Engineer: The target is a bacterial death-on-curing family toxin from a type II toxin-antitoxin system: MSSPSRKFRKNKASYQIPSVFDLAAAYAAGIILNHPFVDGNKRTGFLAAYVFLIINGWTLTASEAEAVDAVLALAVKDIGETAFSKWLKDRAVRGPADEA

The starting design is an antibody Fv, numbered sequentially along each chain: VH: QVQLQQSDAELVKPGASVKISCKASGYSVEIYKIHWVKQKPEQGLEWIGYIRIDDDETKYNEKFKGKATLTADKSSSTAYMQLNSLTSEDSAVYFCKMIIPAYWGQGTTLTVSS VL: DIVMTQSQKFMSTSLGNRVSVTCKASQNVNRYLAWFQQKPGQSPKTLIYSASSRASGVPDRFTGSGSGTDFTLTINNVQSEDLAEYFCQQHYNSPHTFGGGTKLEIK

How does it sit?

Analyst: Heavy CDR-H1 lies across a largely helical surface, meeting target E66, D69, A70, A73, D78, W87 and R91. Heavy CDR-H3 and the light chain cover the neighbouring hydrophobic residues L72, V76 and F37. All structures and outcomes here are model predictions, and experiments might show otherwise.

Engineer: That design is our template, the best so far. Heavy E30 in CDR-H1 forms a salt bridge with target R91. How does E30D alter the interaction?

Analyst: The predicted interaction is essentially unaltered, so the template stays. The shorter aspartate loses the bridge, while heavy I100 and the light chain pick up packing elsewhere. The bridge seems dispensable.

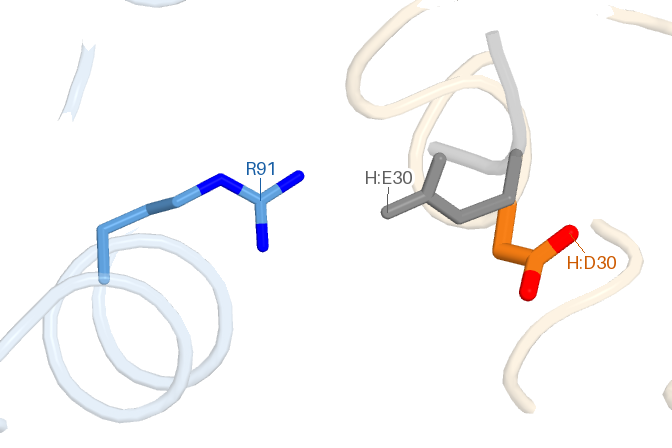
Heavy E30D near target R91, with the old side chain gray, the new one orange and target residues blue. These views use one predicted model apiece and draw its polar contacts as dashes; the discussion ignores those that don't recur across predictions.

Engineer: Next is heavy Y27A+Y32G+R52K. Y27 packs against target A65, E66 and D69, Y32 against D69, A70 and A73, and both form hydrogen bonds. R52 in CDR-H2 grazes D78 and I79. Which way does binding move?

Analyst: Sharply downward in the prediction, with no reliable pose. Removing both rings plausibly strips away much of the packing surface, though no mutation is isolated.

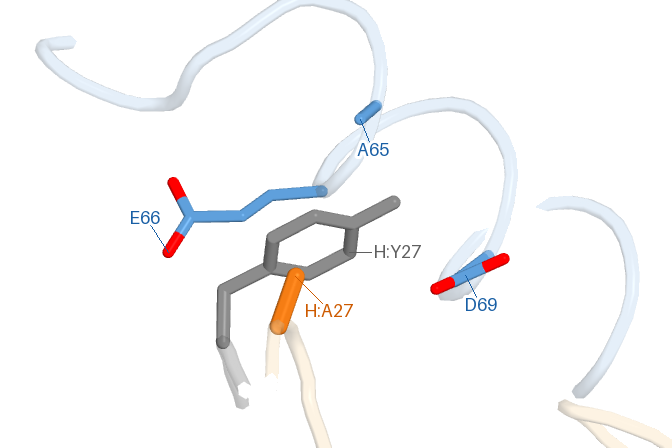
Heavy Y27A with target A65, E66 and D69.

Engineer: Heavy S28 hydrogen-bonds to target E66, W87 and R91, heavy I100 rests on L72 and A73, and light Y32 on V76. Does heavy S28V+I100F with light Y32D compromise binding?

Analyst: Yes, severely, as modelled. The antibody finds no convincing placement. A lost serine hydroxyl, a bulkier CDR-H3 or a charge beside target V76 could each contribute.

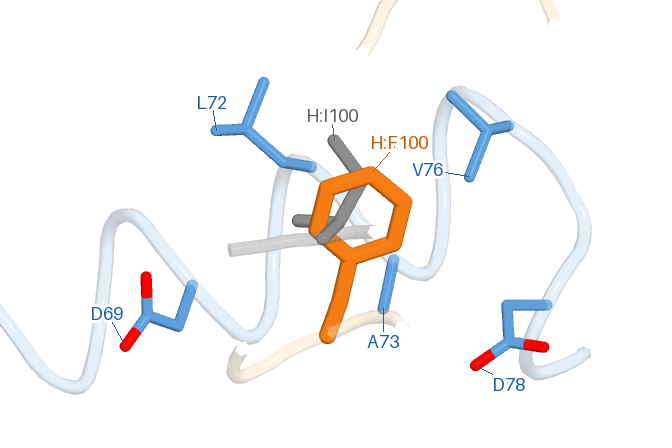
Heavy I100F with target D69, L72, A73, V76 and D78.

Engineer: Is heavy S28G alone, at that same hydrogen-bonding serine, bad news?

Analyst: Yes, predicted binding suffers greatly and the pose becomes uncertain. Glycine has no hydroxyl to offer and may also make CDR-H1 too flexible.

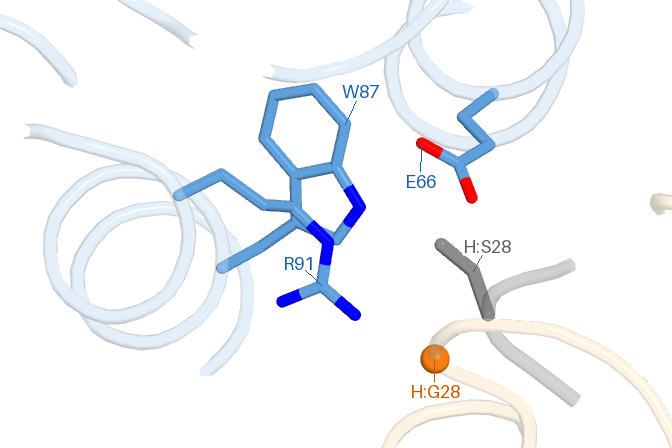
Heavy S28G with target E66, W87 and R91.

Engineer: Heavy Y32 covers target D69, A70 and A73 and hydrogen-bonds to the A70 backbone. Would Y32K disrupt binding?

Analyst: Yes, the predicted disruption is large, leaving no dependable pose. Small alanines expose a shallow, nonpolar helix face, which probably suits a flat ring better than a flexible, charged chain.

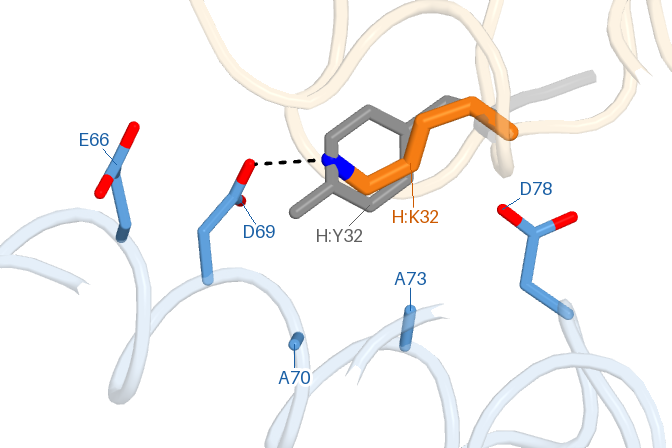
Heavy Y32K with target E66, D69, A70, A73 and D78.

Engineer: Heavy Y27 lies along target A65, E66 and D69, hydrogen-bonding to D69. Does Y27I hold on as well?

Analyst: No, it is predicted to hold less well. Isoleucine makes no lasting contact, and neighbouring heavy S28 loses its bonds to E66 and W87. A short, nonpolar side chain apparently offers little to this acidic stretch.

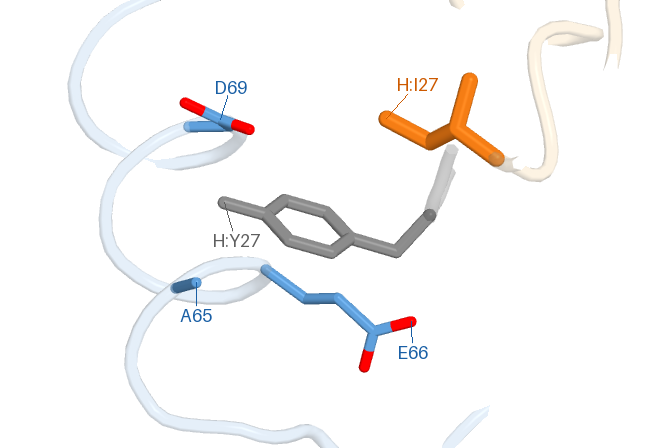
Heavy Y27I with target A65, E66 and D69.

Engineer: In CDR-L1, light R31 leans on target F37. What does R31Q do to the interaction?

Analyst: It leaves the computed interaction about the same. Glutamine no longer touches F37 steadily, which suggests that this contact contributes little. The template is unchanged.

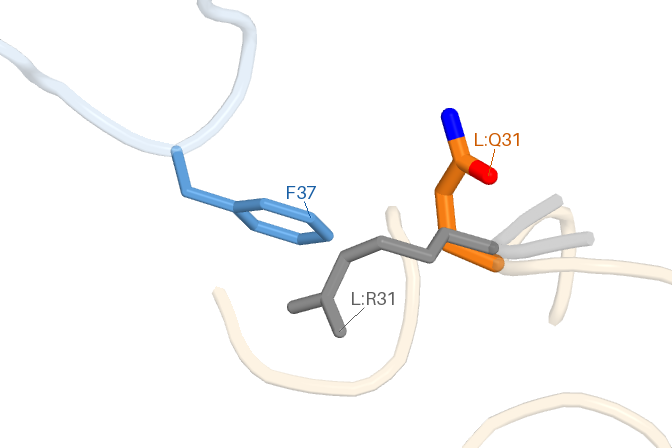
Light R31Q beside target F37.

Engineer: Light Y49, in the framework, packs against target L72. In what direction would Y49F move binding?

Analyst: Predicted binding stays roughly put, so we keep tyrosine. Phenylalanine still meets L72, implying that the hydroxyl is unnecessary for this hydrophobic contact.

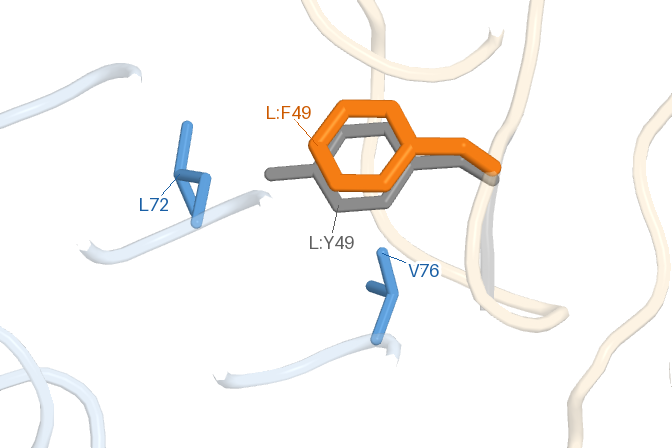
Light Y49F with target L72 and V76.

Engineer: Back to heavy Y27 and its hold on target A65, E66 and D69. Does Y27K compromise binding?

Analyst: No, it roughly matches the template in the prediction, without replacing it. The pose shifts: lysine packs against target D90 and R91, with a backbone hydrogen bond to R91, and heavy S28 trades E66 and W87 for D90. These substitute contacts may explain why lysine fares better than isoleucine.

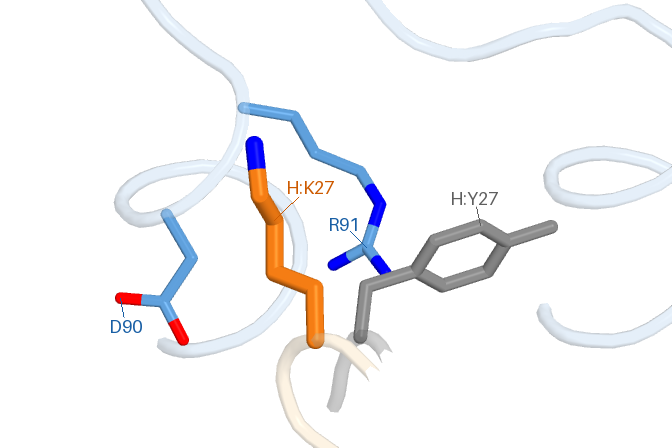
Heavy Y27K with target D90 and R91, the old binder laid onto the new pose.

Engineer: Heavy I100 in CDR-H3 sits on target L72 and A73. Is I100L bad news?

Analyst: Yes, modelled binding suffers. Leucine keeps L72 and reaches V76 but leaves A73. The two side chains are equal in size and similarly hydrophobic, so shape, and perhaps coverage of A73, seems to matter.

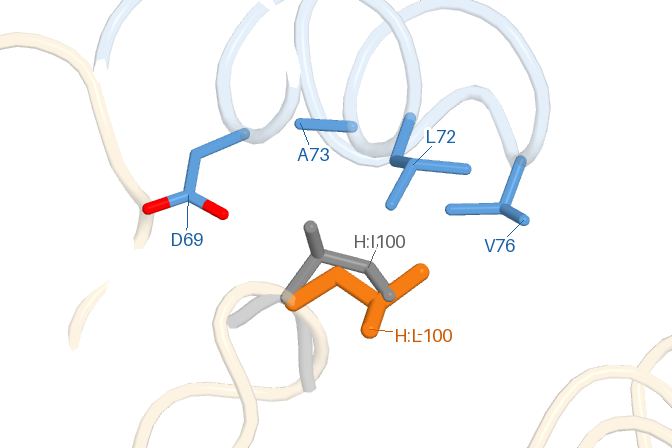
Heavy I100L with target D69, L72, A73 and V76.

Engineer: Heavy I31 packs against target W87, I100 against L72 and A73, and P101 just brushes D69. Would heavy I31E+I100W+P101H disrupt binding?

Analyst: Yes, heavily, by prediction, and no clear pose emerges. Glutamate near target D90, an oversized tryptophan and the loss of proline's rigidity are all possible causes.

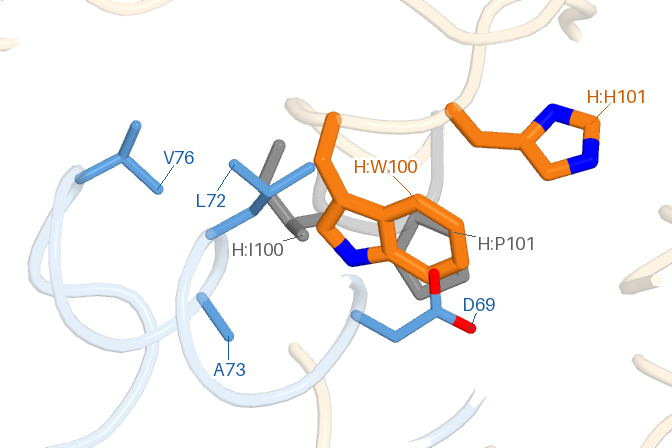
Heavy I100W and P101H with target D69, L72, A73 and V76.

Engineer: Now heavy H35Y+R52F with light Y32V. H35 only skims target D78, R52 skims D78 and I79, and light Y32 packs against V76. Does this variant hold on as well?

Analyst: No, its predicted hold is weaker. Heavy Y35 gains a hydrogen bond to D78 and heavy K33 a salt bridge, while F52 remains marginal. However, light V32 loses V76 and heavy Y27 loses its packing on D69. The lost packing may outweigh the polar gains.

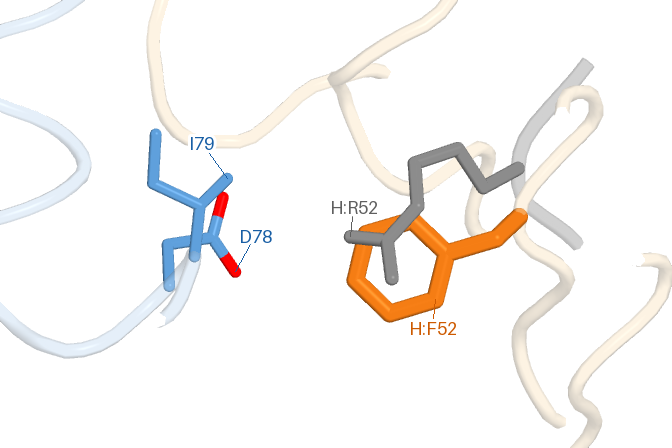
Heavy R52F with target D78 and I79.

Engineer: Heavy I31 touches target W87, Y32 covers D69, A70 and A73, and I100 meets L72 and A73. How does heavy I31H+Y32F+I100F alter the interaction?

Analyst: The predicted interaction is enhanced, and this becomes the template. H31 packs against target K86 and W87 and hydrogen-bonds to D90. F32 keeps both alanines without the backbone bond, and F100 spans L72, A73 and V76. Heavy H35 and I99 also engage D78, although heavy S28 lets go of E66 and W87. Broader ring packing is a likely reason, but the credit belongs to the set. Its inclusion here also shows that I100F can be tolerated.

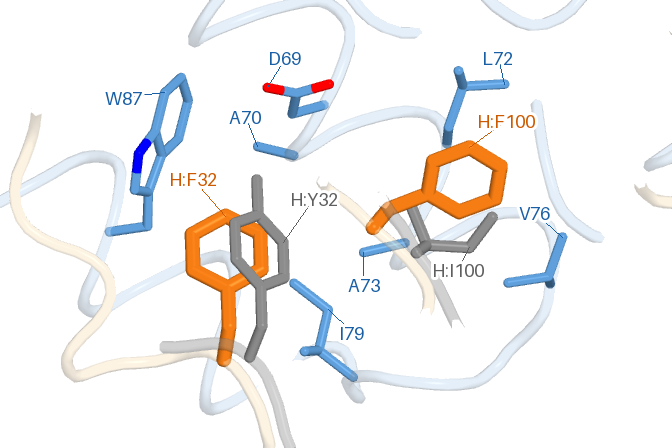
Heavy Y32F and I100F with target D69, A70, L72, A73, V76, I79 and W87.

Engineer: In this template, light H91 in CDR-L3 packs against target V76. Which way does H91N move binding?

Analyst: Upward in the prediction, so it joins the template. Asparagine hardly reaches V76, and heavy D54 loses a salt bridge to target K86, but heavy H31 gains packing on D90 and heavy F100 on D69. The smaller residue may let the heavy loops settle, though the contacts don't fully explain the gain.

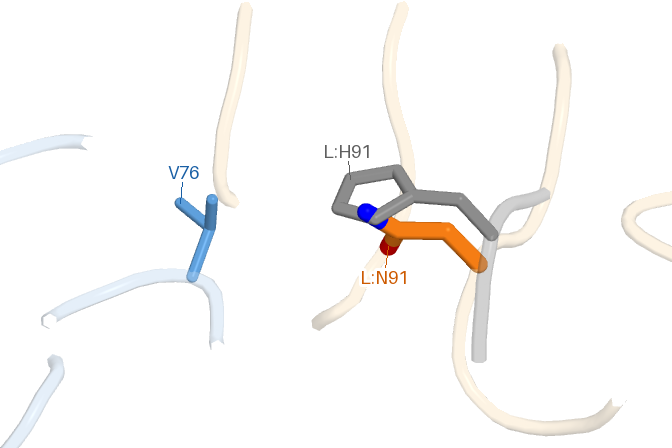
Light H91N beside target V76.

Engineer: Heavy H31 now meets target K86, W87 and D90, F32 meets A70, A73 and W87, and I99 rests against D78. Does heavy H31I+F32M+I99R compromise binding?

Analyst: Yes, drastically, as computed, with no trustworthy pose. Both CDR-H1 rings disappear, and arginine may not fit at 99 despite the nearby acid. Their effects can't be separated.

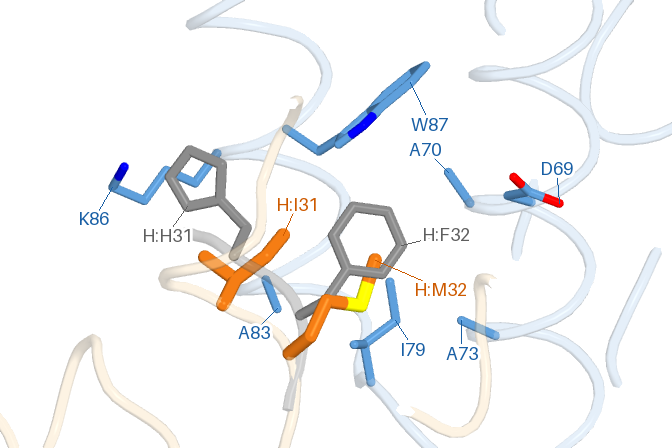
Heavy H31I and F32M with target D69, A70, A73, I79, A83, K86 and W87.

Engineer: Heavy K33 packs against target D78 and hydrogen-bonds to its backbone, heavy R52 grazes A83, and light Y32 contacts F37, V76 and K77. Is heavy K33S+R52L with light Y32V bad news?

Analyst: Yes, predicted binding falls steeply and the placement is unresolved. Shortening heavy 33 and light 32 together probably loosens the grip on the target loop around D78, although R52L could contribute.

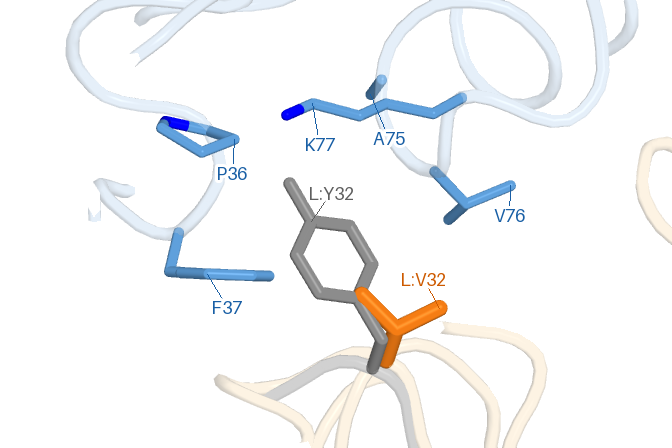
Light Y32V with target P36, F37, A75, V76 and K77, the variant laid onto the earlier pose.

Engineer: Would heavy F32W with light N28D+Y49F disrupt binding? Heavy F32 covers target A70, A73 and W87, light N28 has no stable contact, and light Y49 touches L72.

Analyst: Yes, the expected loss is large. W32 keeps A70 and W87 but leaves A73, and light Y32 and S50 lose F37. F49 still meets L72, and D28 remains out of contact. Since Y49F is neutral on the starting design, tryptophan's bulk is a reasonable suspect, but the added charge isn't excluded.

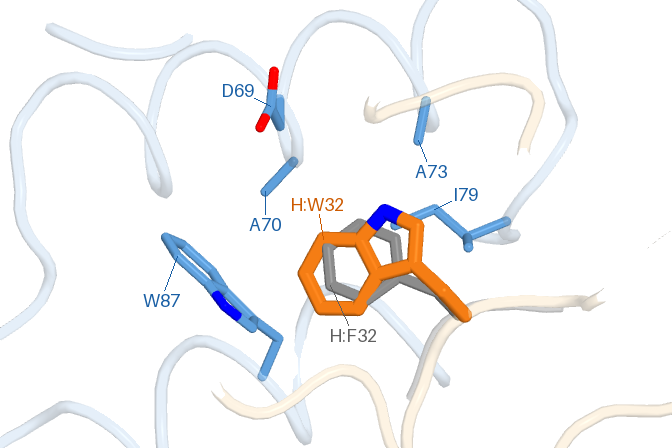
Heavy F32W with target D69, A70, A73, I79 and W87.

Engineer: Light S50 in CDR-L2 sits against target F37. Does S50D hold on as well as the template?

Analyst: No, its predicted hold is far weaker, with no settled pose. Burying a carboxylate against a phenyl ring probably costs hydration without supplying a polar partner.

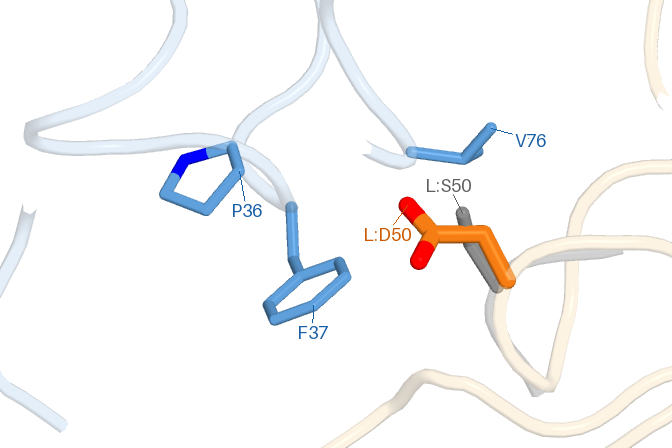
Light S50D with target P36, F37 and V76, the variant laid onto the earlier pose.

Engineer: Which design comes out best overall?

Analyst: The one carrying heavy I31H+Y32F+I100F and light H91N: VH: QVQLQQSDAELVKPGASVKISCKASGYSVEHFKIHWVKQKPEQGLEWIGYIRIDDDETKYNEKFKGKATLTADKSSSTAYMQLNSLTSEDSAVYFCKMIFPAYWGQGTTLTVSS VL: DIVMTQSQKFMSTSLGNRVSVTCKASQNVNRYLAWFQQKPGQSPKTLIYSASSRASGVPDRFTGSGSGTDFTLTINNVQSEDLAEYFCQQNYNSPHTFGGGTKLEIK

It is predicted to bind far better than the start, with moderate confidence in the interface.

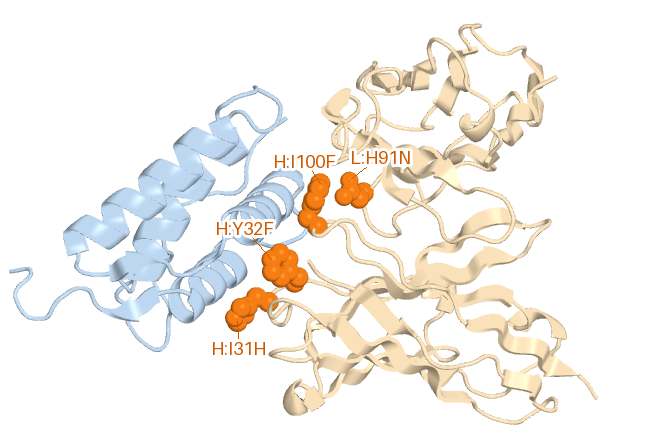
The final complex, with the target pale blue, the binder pale orange and side chains that differ from the start as orange spheres.

Engineer: So what does this target want from a binder?

Analyst: The predictions favor rings over its helical face: phenylalanines at heavy 32 and 100 covering target A70, L72, A73 and V76, together with histidine at heavy 31 against W87 and D90. They favor keeping serine at heavy 28, and tyrosine at heavy 27 beside D69, though lysine is tolerated in a shifted pose. Heavy K33, H35 and I99 hold target D78. The light chain does well with rings at 32 and 49, a small neutral residue at 50 and asparagine at 91. Heavy 30 and light 31 look more forgiving.

They disfavor charge against nonpolar patches, as with lysine at heavy 32 or aspartate at light 50, along with glycine at heavy 28, isoleucine at heavy 27 and leucine at heavy 100. Tryptophan at heavy 32 or 100 and valine at light 32 also look risky, though they appear only alongside other mutations.